The binder covered a surface built from helices, strands and loops on a transcription initiation protein from Microbacteriaceae, whose sequence here may represent a single domain. An exposed loop led into a helix bearing several nonpolar side chains, and glycine-rich strands lay alongside.

Target sequence: MTHYLISFPSEAMVLSEEDFAIVVDTSHDVVREMRDAGVLVFAGGIDEGTPPVRVGADNAVSTGTYPQTVGLTGGFTVIDVATREEAVQWAARVAAGCRCTQELRAFHPDDLSRP

Starting binder, a nanobody: QVQLVESGGGSVQAGGSLRLSCAASGNTSSILRYGWFRQAPGKEREGVAALLPVNEKAYYADSVKGRFTVSLDNAKNTVYLQMNSLKPEDTALYYCAALVNEPDEDEDFAFFALYWGQGTQVTVSA

The two are predicted to dock like this:
């Protein structure tokens, strides 16, 4: 069993007029499908109204991101599945539901991060 | 939460122009897309125009391309629909909509919420 990250940046979401009206329902449907299949760990959007900060080990807080992560916006889904093939199939269903191509990344196994 | 308030509707003769406004308030930084929709009597609601706030890229229905322009004033959080060369077929109730990157109140881990204004009437006489 491996955790996979399924994500898209906000800029990637280009919707037709028809899709605009229905994407809330279709995206919620795919999240419910993942929940009902028992594979969903988390799904959520970045709160883009709260600016990101960098936090140092001394609790120092500075505004902004690393340059490489300025695009960490949009939506994130974490699933727990047995194979990469299953993860790809779920990512495709998320892409259909959100009307937006999804990036797929695997996490290394880590028993400390499991409930 | 996002609130949307439309204004600028009214009556105009064919060939005329109107500018609709949609003032957004609340969690406006999380708005993924603004949309303009319209519903004519006896017809289904249809999309007219959309705008992505991140880069201000605009999209239009074929029926309004070249006549309507959508734009955003970031300082006022206000999206506009400039409607030129109006035809009687453009008569409808016009709605502003916002697709927002925030959880649905009814779901713990949903991505999107959709907000609608109350609508503003546009009437184009022959």
């Amino acid at each position: 069993m491996t955790h996979y990250l399924i994500s898209f940046p906000s800029e990637a979401m280009v919707l037709s007029e028809e899709d605009f009206a229905i994407v809330v329902d279709t995206s919620h449907d795919v999240v419910r499908e993942m929940r009902d299949a028992g594979v969903l760990v988390f799904a959520g959007g970045i709160d883009e109204g709260t600016p990101p900060v960098r936090v140092g080990a001394d609790n120092a807080v500075s505004t902004g991101t690393y340059p490489q992560t300025v695009g960490l916006t949009g939506g994130f889904t974490v699933i727990d599945v047995a194979t990469r093939e299953e993860a790809v199939q779920w990512a495709a269903r998320v892409a259909a539901g959100c009307r937006c191509t999804q990036e797929l990344r695997a996490f290394h196994p880590d028993d400390l991060s499991r409930p | 939460q996002v609130q949307l308030v439309e204004s600028g509707g009214g009556s105009v003769q064919a060939g005329g122009s109107l500018r609709l406004s949609c003032a957004a308030s609340g969690n406006t930084s999380s708005i993924l897309r603004y949309g303009w929709f319209r519903q004519a009597p006896g017809k289904e609601r249809e999309g007219v125009a959309a705008l992505l706030p991140v880069n201000e890229k605009a999209y239009y229905a074929d029926s309004v391309k070249g006549r309507f322009t959508v734009s955003l004033d970031n300082a006022k959080n206000t999206v506009y629909l400039q409607m030129n060369s109006l035809k009687p077929e453009d008569t409808a109730l016009y709605y502003c909509a916002a697709l927002v990157n925030e959880p649905d109140e009814d779901e713990d881990f949903a991505f999107f919420a959709l907000y609608w204004g109350q609508g503003t009437q546009v009437t184009v006489s022959a």

Residues are numbered sequentially along each chain, not by an antibody scheme, and CDR1 to CDR3 denote the nanobody's variable loops. All structures and effects on binding were computed rather than measured, so they are best read as plausible estimates.

The first design, Val54→Ser in CDR2, left computed binding about level with the start. Both side chains rested against the target's Glu11, so the branched hydrocarbon of valine seemed to offer nothing special there. The starting design remained the running best.

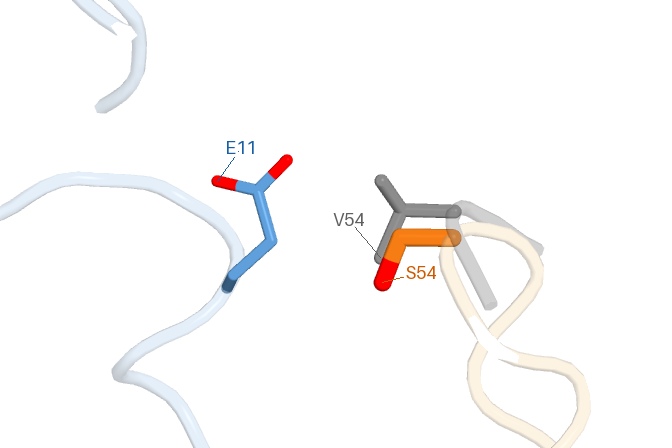
Val54→Ser beside target Glu11, with the old side chain in gray, the new one in orange and the target in blue. In every panel, a dashed line is a polar contact in that particular model; the description keeps to bonds found in a majority of the models.

Ser30→Ile, in CDR1, was predicted to be harmless but brought no gain and was not kept. Serine had formed a hydrogen bond to the backbone of target Gly49, which an isoleucine side chain cannot do. That bond may have been dispensable, although the position of the isoleucine was uncertain.

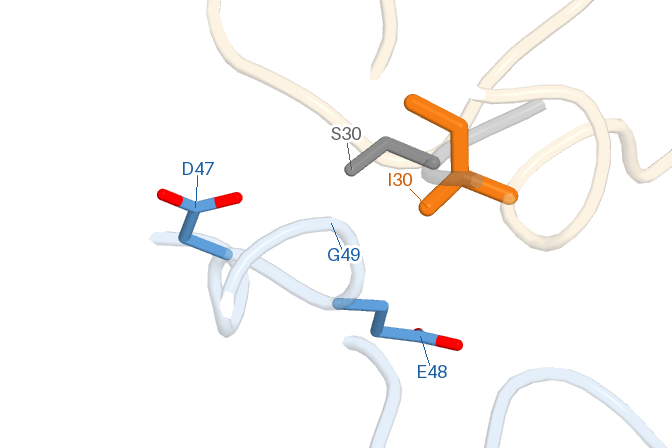
Ser30→Ile near target Asp47, Glu48 and Gly49.

With Ala98→Tyr in CDR3, computed binding went down, and alanine was retained. It had only grazed the target's Phe20, and the tyrosine could not be placed reliably. There may have been too little room for an aromatic ring.

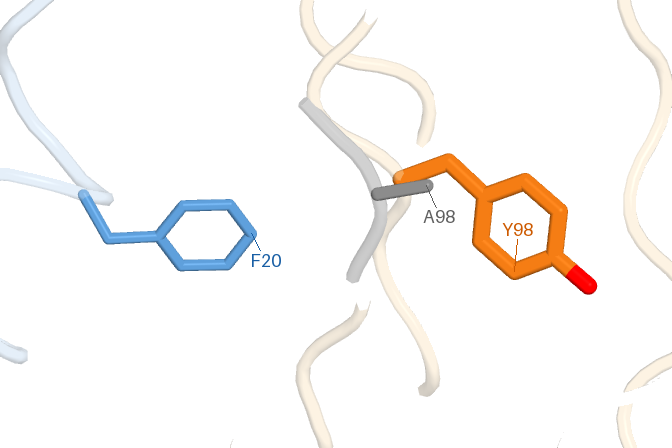
Ala98→Tyr and target Phe20.

Arg33→Ala, in CDR1, was predicted to stabilize the complex, and this design became the running best. Arginine had lain against target Leu15 and Phe20, whereas alanine touched only Phe20. Binder Ala50 now reached target Glu17 and binder Tyr59 reached Leu15 and Ser16, although binder Leu114 lost target Ala21. Removing a long, charged side chain from a nonpolar patch probably let CDR2 settle closer.

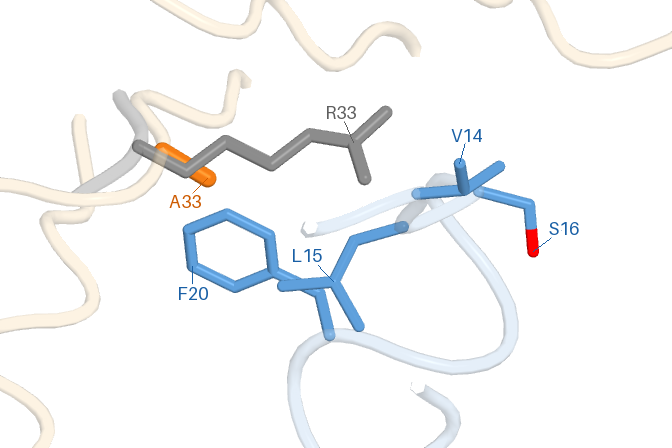
Arg33→Ala with target Val14, Leu15, Ser16 and Phe20.

The design carrying Val54→Ser + Ala110→Gly was superior by the score, and both replacements joined Ala33 in the running best. Ser54 preserved the contact with target Glu11. In CDR3, Ala110 had leaned on target His28, while glycine merely brushed His28, Gly44 and Gly45, and the neighboring binder Phe109 lost target Leu40. Glycine may have allowed the loop a more comfortable conformation. The earlier neutral result for Ser54 pointed the same way, but Gly110 was never tested alone.

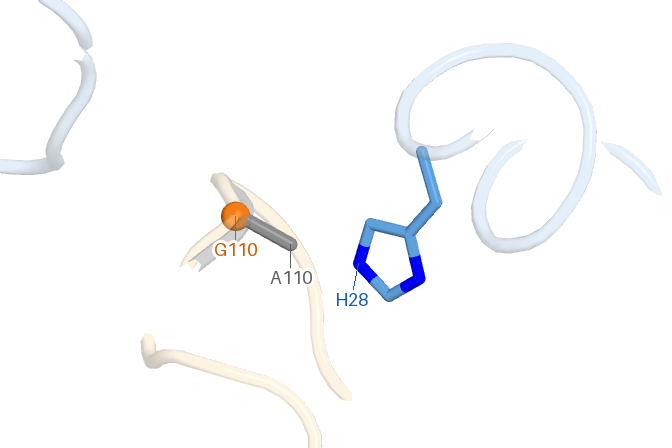
Ala110→Gly beside target His28.

Phe112→Gln, in CDR3, sent computed binding sharply down and was discarded. The phenylalanine ring had nestled among target Phe8, Met13, Val23, Val24, Ser27 and Cys98, while its backbone formed a hydrogen bond with His28. No dependable arrangement emerged for glutamine. A flexible, polar amide was presumably a poor substitute for an aromatic ring in this largely hydrophobic pocket.

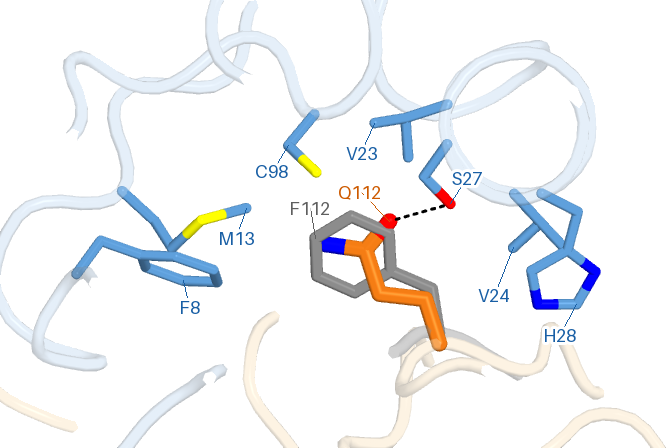
Phe112→Gln among target Phe8, Met13, Val23, Val24, Ser27, His28 and Cys98.

In CDR2, Leu52→Asn was predicted to be helpful and entered the running best. Leucine had only skimmed target Met13, Val14 and Leu15. Asparagine packed against Val14 and Leu15 and formed a hydrogen bond to the Leu15 backbone, although binder Phe112 lost its contact with target Val24. Exposed loops often have backbone groups free to pair with a short polar side chain, which could explain the gain.

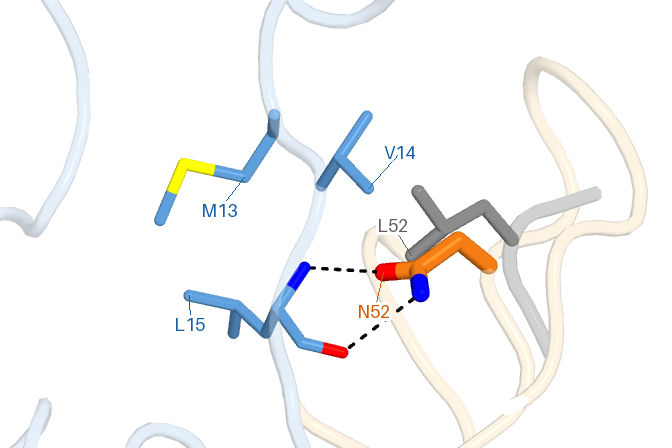
Leu52→Asn alongside target Met13, Val14 and Leu15.

Gly35→Lys + Asn101→Phe was predicted to destabilize the complex severely, and neither replacement was kept. Gly35, in CDR1, had sat just within reach of target Phe20. Asn101, in CDR3, had rested on target Gly45 and formed hydrogen bonds to the backbones of Ile46 and Gly74. Neither new residue could be positioned with confidence. Lysine brought bulk and charge near an aromatic ring, while phenylalanine removed a hydrogen-bonding amide, so either or both could have been responsible.

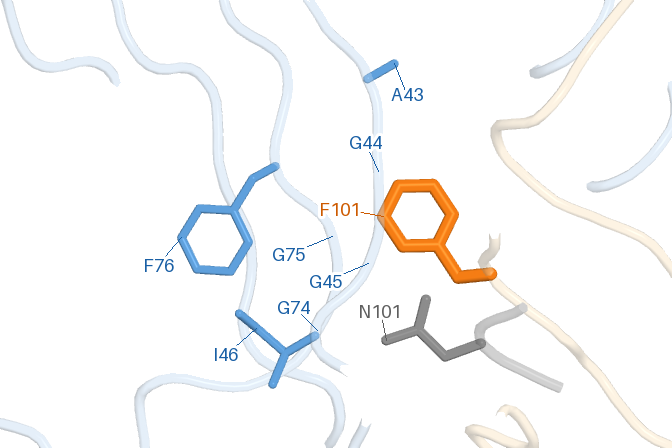
Asn101→Phe with target Ala43 to Ile46 and Gly74 to Phe76.

Computed binding hardly moved with Phe109→Ile in CDR3, and the running best stood. Isoleucine maintained the contacts with target Val31 and Arg35 but not Ala43, and binder Asn101 no longer packed against target Gly45. A branched hydrophobic side chain apparently served about as well as a ring here.

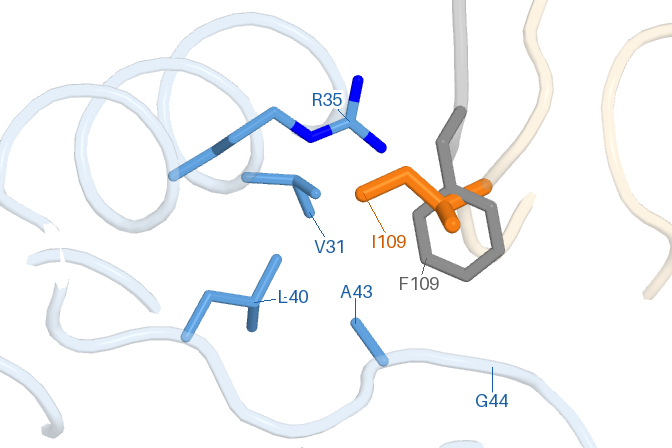
Phe109→Ile near target Val31, Arg35, Leu40, Ala43 and Gly44.

Tyr59→Phe, in CDR2, was about equal by the score and was not adopted. Both rings lay along target Val14, Leu15 and Ser16, suggesting that the tyrosine hydroxyl contributed little.

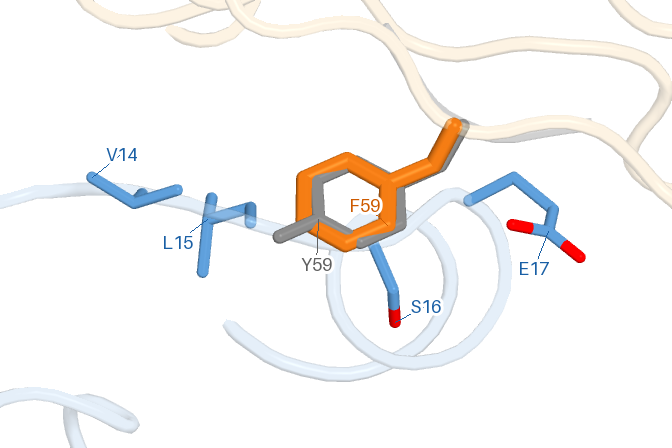
Tyr59→Phe along target Val14 to Glu17.

Gly35→Asn was predicted to be very harmful, so glycine stayed. Asparagine made fuller contact with target Phe20, binder Asn52 gained a hydrogen bond to the target's Met13 backbone, and binder Phe112 regained Val24. However, binder Ser29 lost its hydrogen bond to the backbone of target Glu48, and binder Phe37 and Ala50 parted from target Ala21 and Glu17, respectively. A side chain at position 35 may have crowded Phe20 and shifted the binder, an interpretation that also fitted the design containing Lys35.

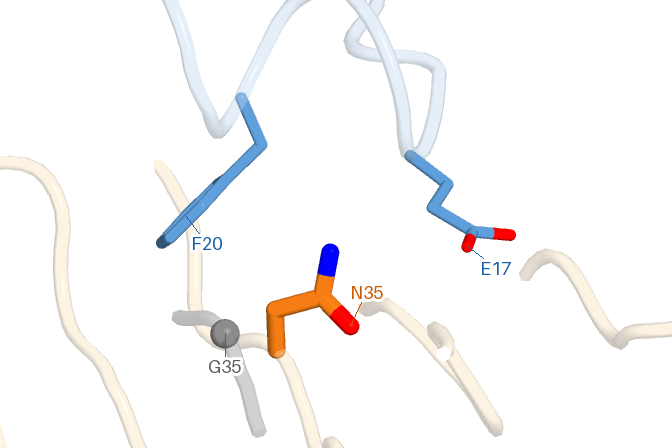
Gly35→Asn with target Glu17 and Phe20.

Phe109→Tyr made no appreciable difference to computed binding and was set aside. Like isoleucine, tyrosine held target Val31 and Arg35 while losing Ala43, and its hydroxyl formed no new bond with the target.

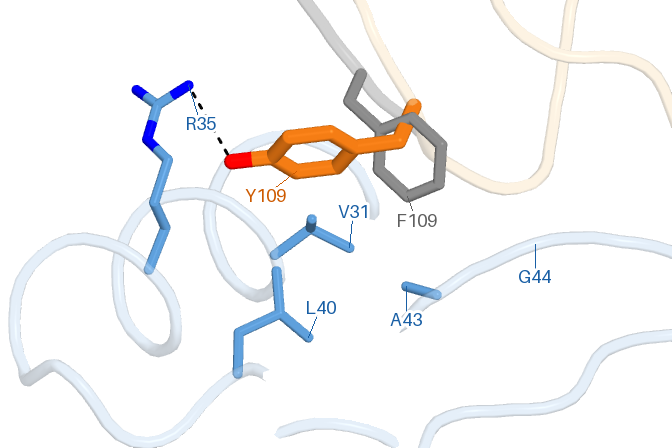
Phe109→Tyr near target Val31, Arg35, Leu40, Ala43 and Gly44.

Asn55→Pro, in CDR2, was predicted neither to stabilize nor to destabilize the complex, leaving the running best unchanged. Asparagine had scarcely reached target Val14, whereas proline contacted both Glu11 and Val14, and binder Lys57 also met Val14. These gains may have been offset as binder Ser54 lost its packing against Glu11 and binder Ser29 its bond to target Glu48.

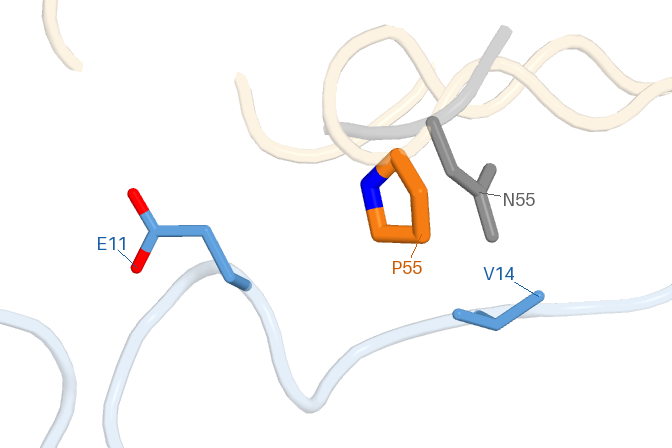
Asn55→Pro beside target Glu11 and Val14.

With Asn52→Ser, computed binding held steady, and asparagine was retained. Serine still touched target Val14 but bonded to the backbone of Met13 instead of Leu15, while binder Lys57 gained contact with Val14. Either small polar residue thus seemed able to find a backbone partner in this loop.

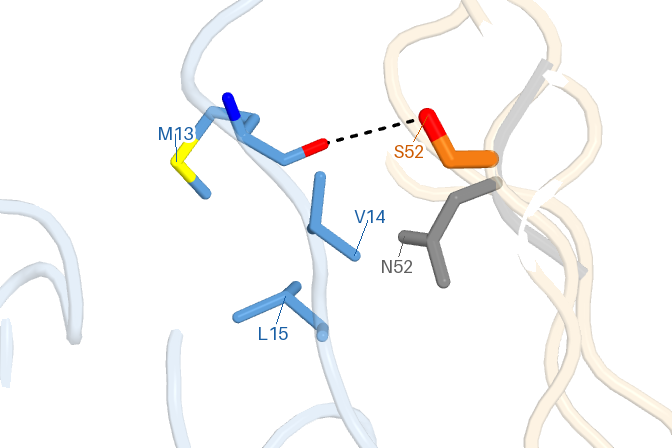
Asn52→Ser alongside target Met13, Val14 and Leu15.

Ser54→Val + Phe109→Trp was inferior by the score and was not carried forward. Valine still touched target Glu11 but lacked the hydrogen bond that serine made to its backbone in the running best. Tryptophan kept target Val31 and lost Arg35 and Ala43. Binder Asn52 exchanged its bond to the target's Leu15 backbone for bonds to those of Ser10, Glu11 and Met13, and binder Ser29 lost its bond to Glu48. The missing hydroxyl, the larger ring or both could have caused the decline.

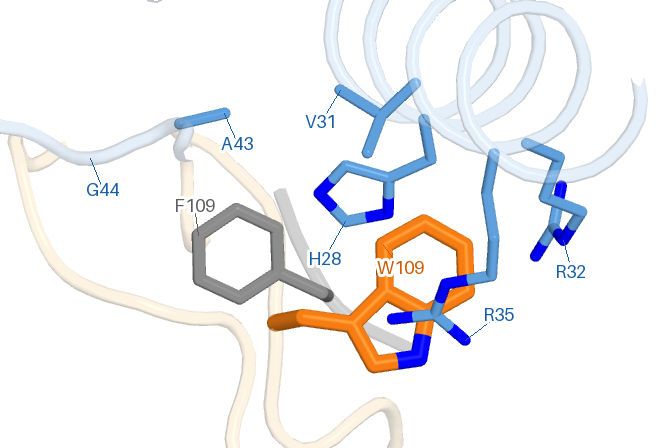
Phe109→Trp with target His28, Val31, Arg32, Arg35, Ala43 and Gly44.

The best design overall carried Arg33→Ala + Leu52→Asn + Val54→Ser + Ala110→Gly. It was far superior to the start by the score, and its interface was predicted with confidence.

Final sequence: QVQLVESGGGSVQAGGSLRLSCAASGNTSSILAYGWFRQAPGKEREGVAALNPSNEKAYYADSVKGRFTVSLDNAKNTVYLQMNSLKPEDTALYYCAALVNEPDEDEDFGFFALYWGQGTQVTVSA

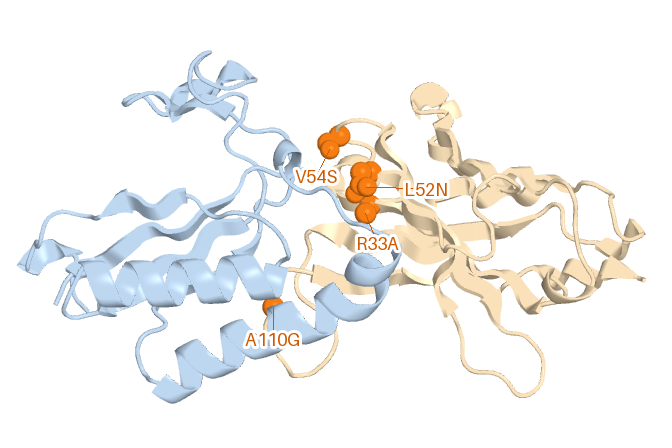
The final complex, with the target in pale blue, the binder in pale orange and the side chains that differ from the start as orange spheres.

Taken together, the predictions favored a binder anchored by aromatic residues in CDR3. Phe112 filled the pocket around target Phe8, Met13 and Val23, and Phe111, which was never varied, lay against target Val31, Phe76 and Cys98. Binder Asn101 supplied hydrogen bonds to the target backbone, although its contribution was not isolated. Position 109 accepted phenylalanine, isoleucine or tyrosine. Along the target stretch from Glu11 to Ser16, the predictions favored a short hydrogen-bonding side chain at binder position 52 and accepted either tyrosine or phenylalanine at 59. Ser54 and Gly110 were favored as a pair.

Around the target's Phe20, the predictions favored leaving room, with alanine at binder positions 33 and 98 and glycine at 35. They argued against larger side chains at those three positions, against a polar substitute for Phe112, and against the combinations of Lys35 with Phe101 and Val54 with Trp109.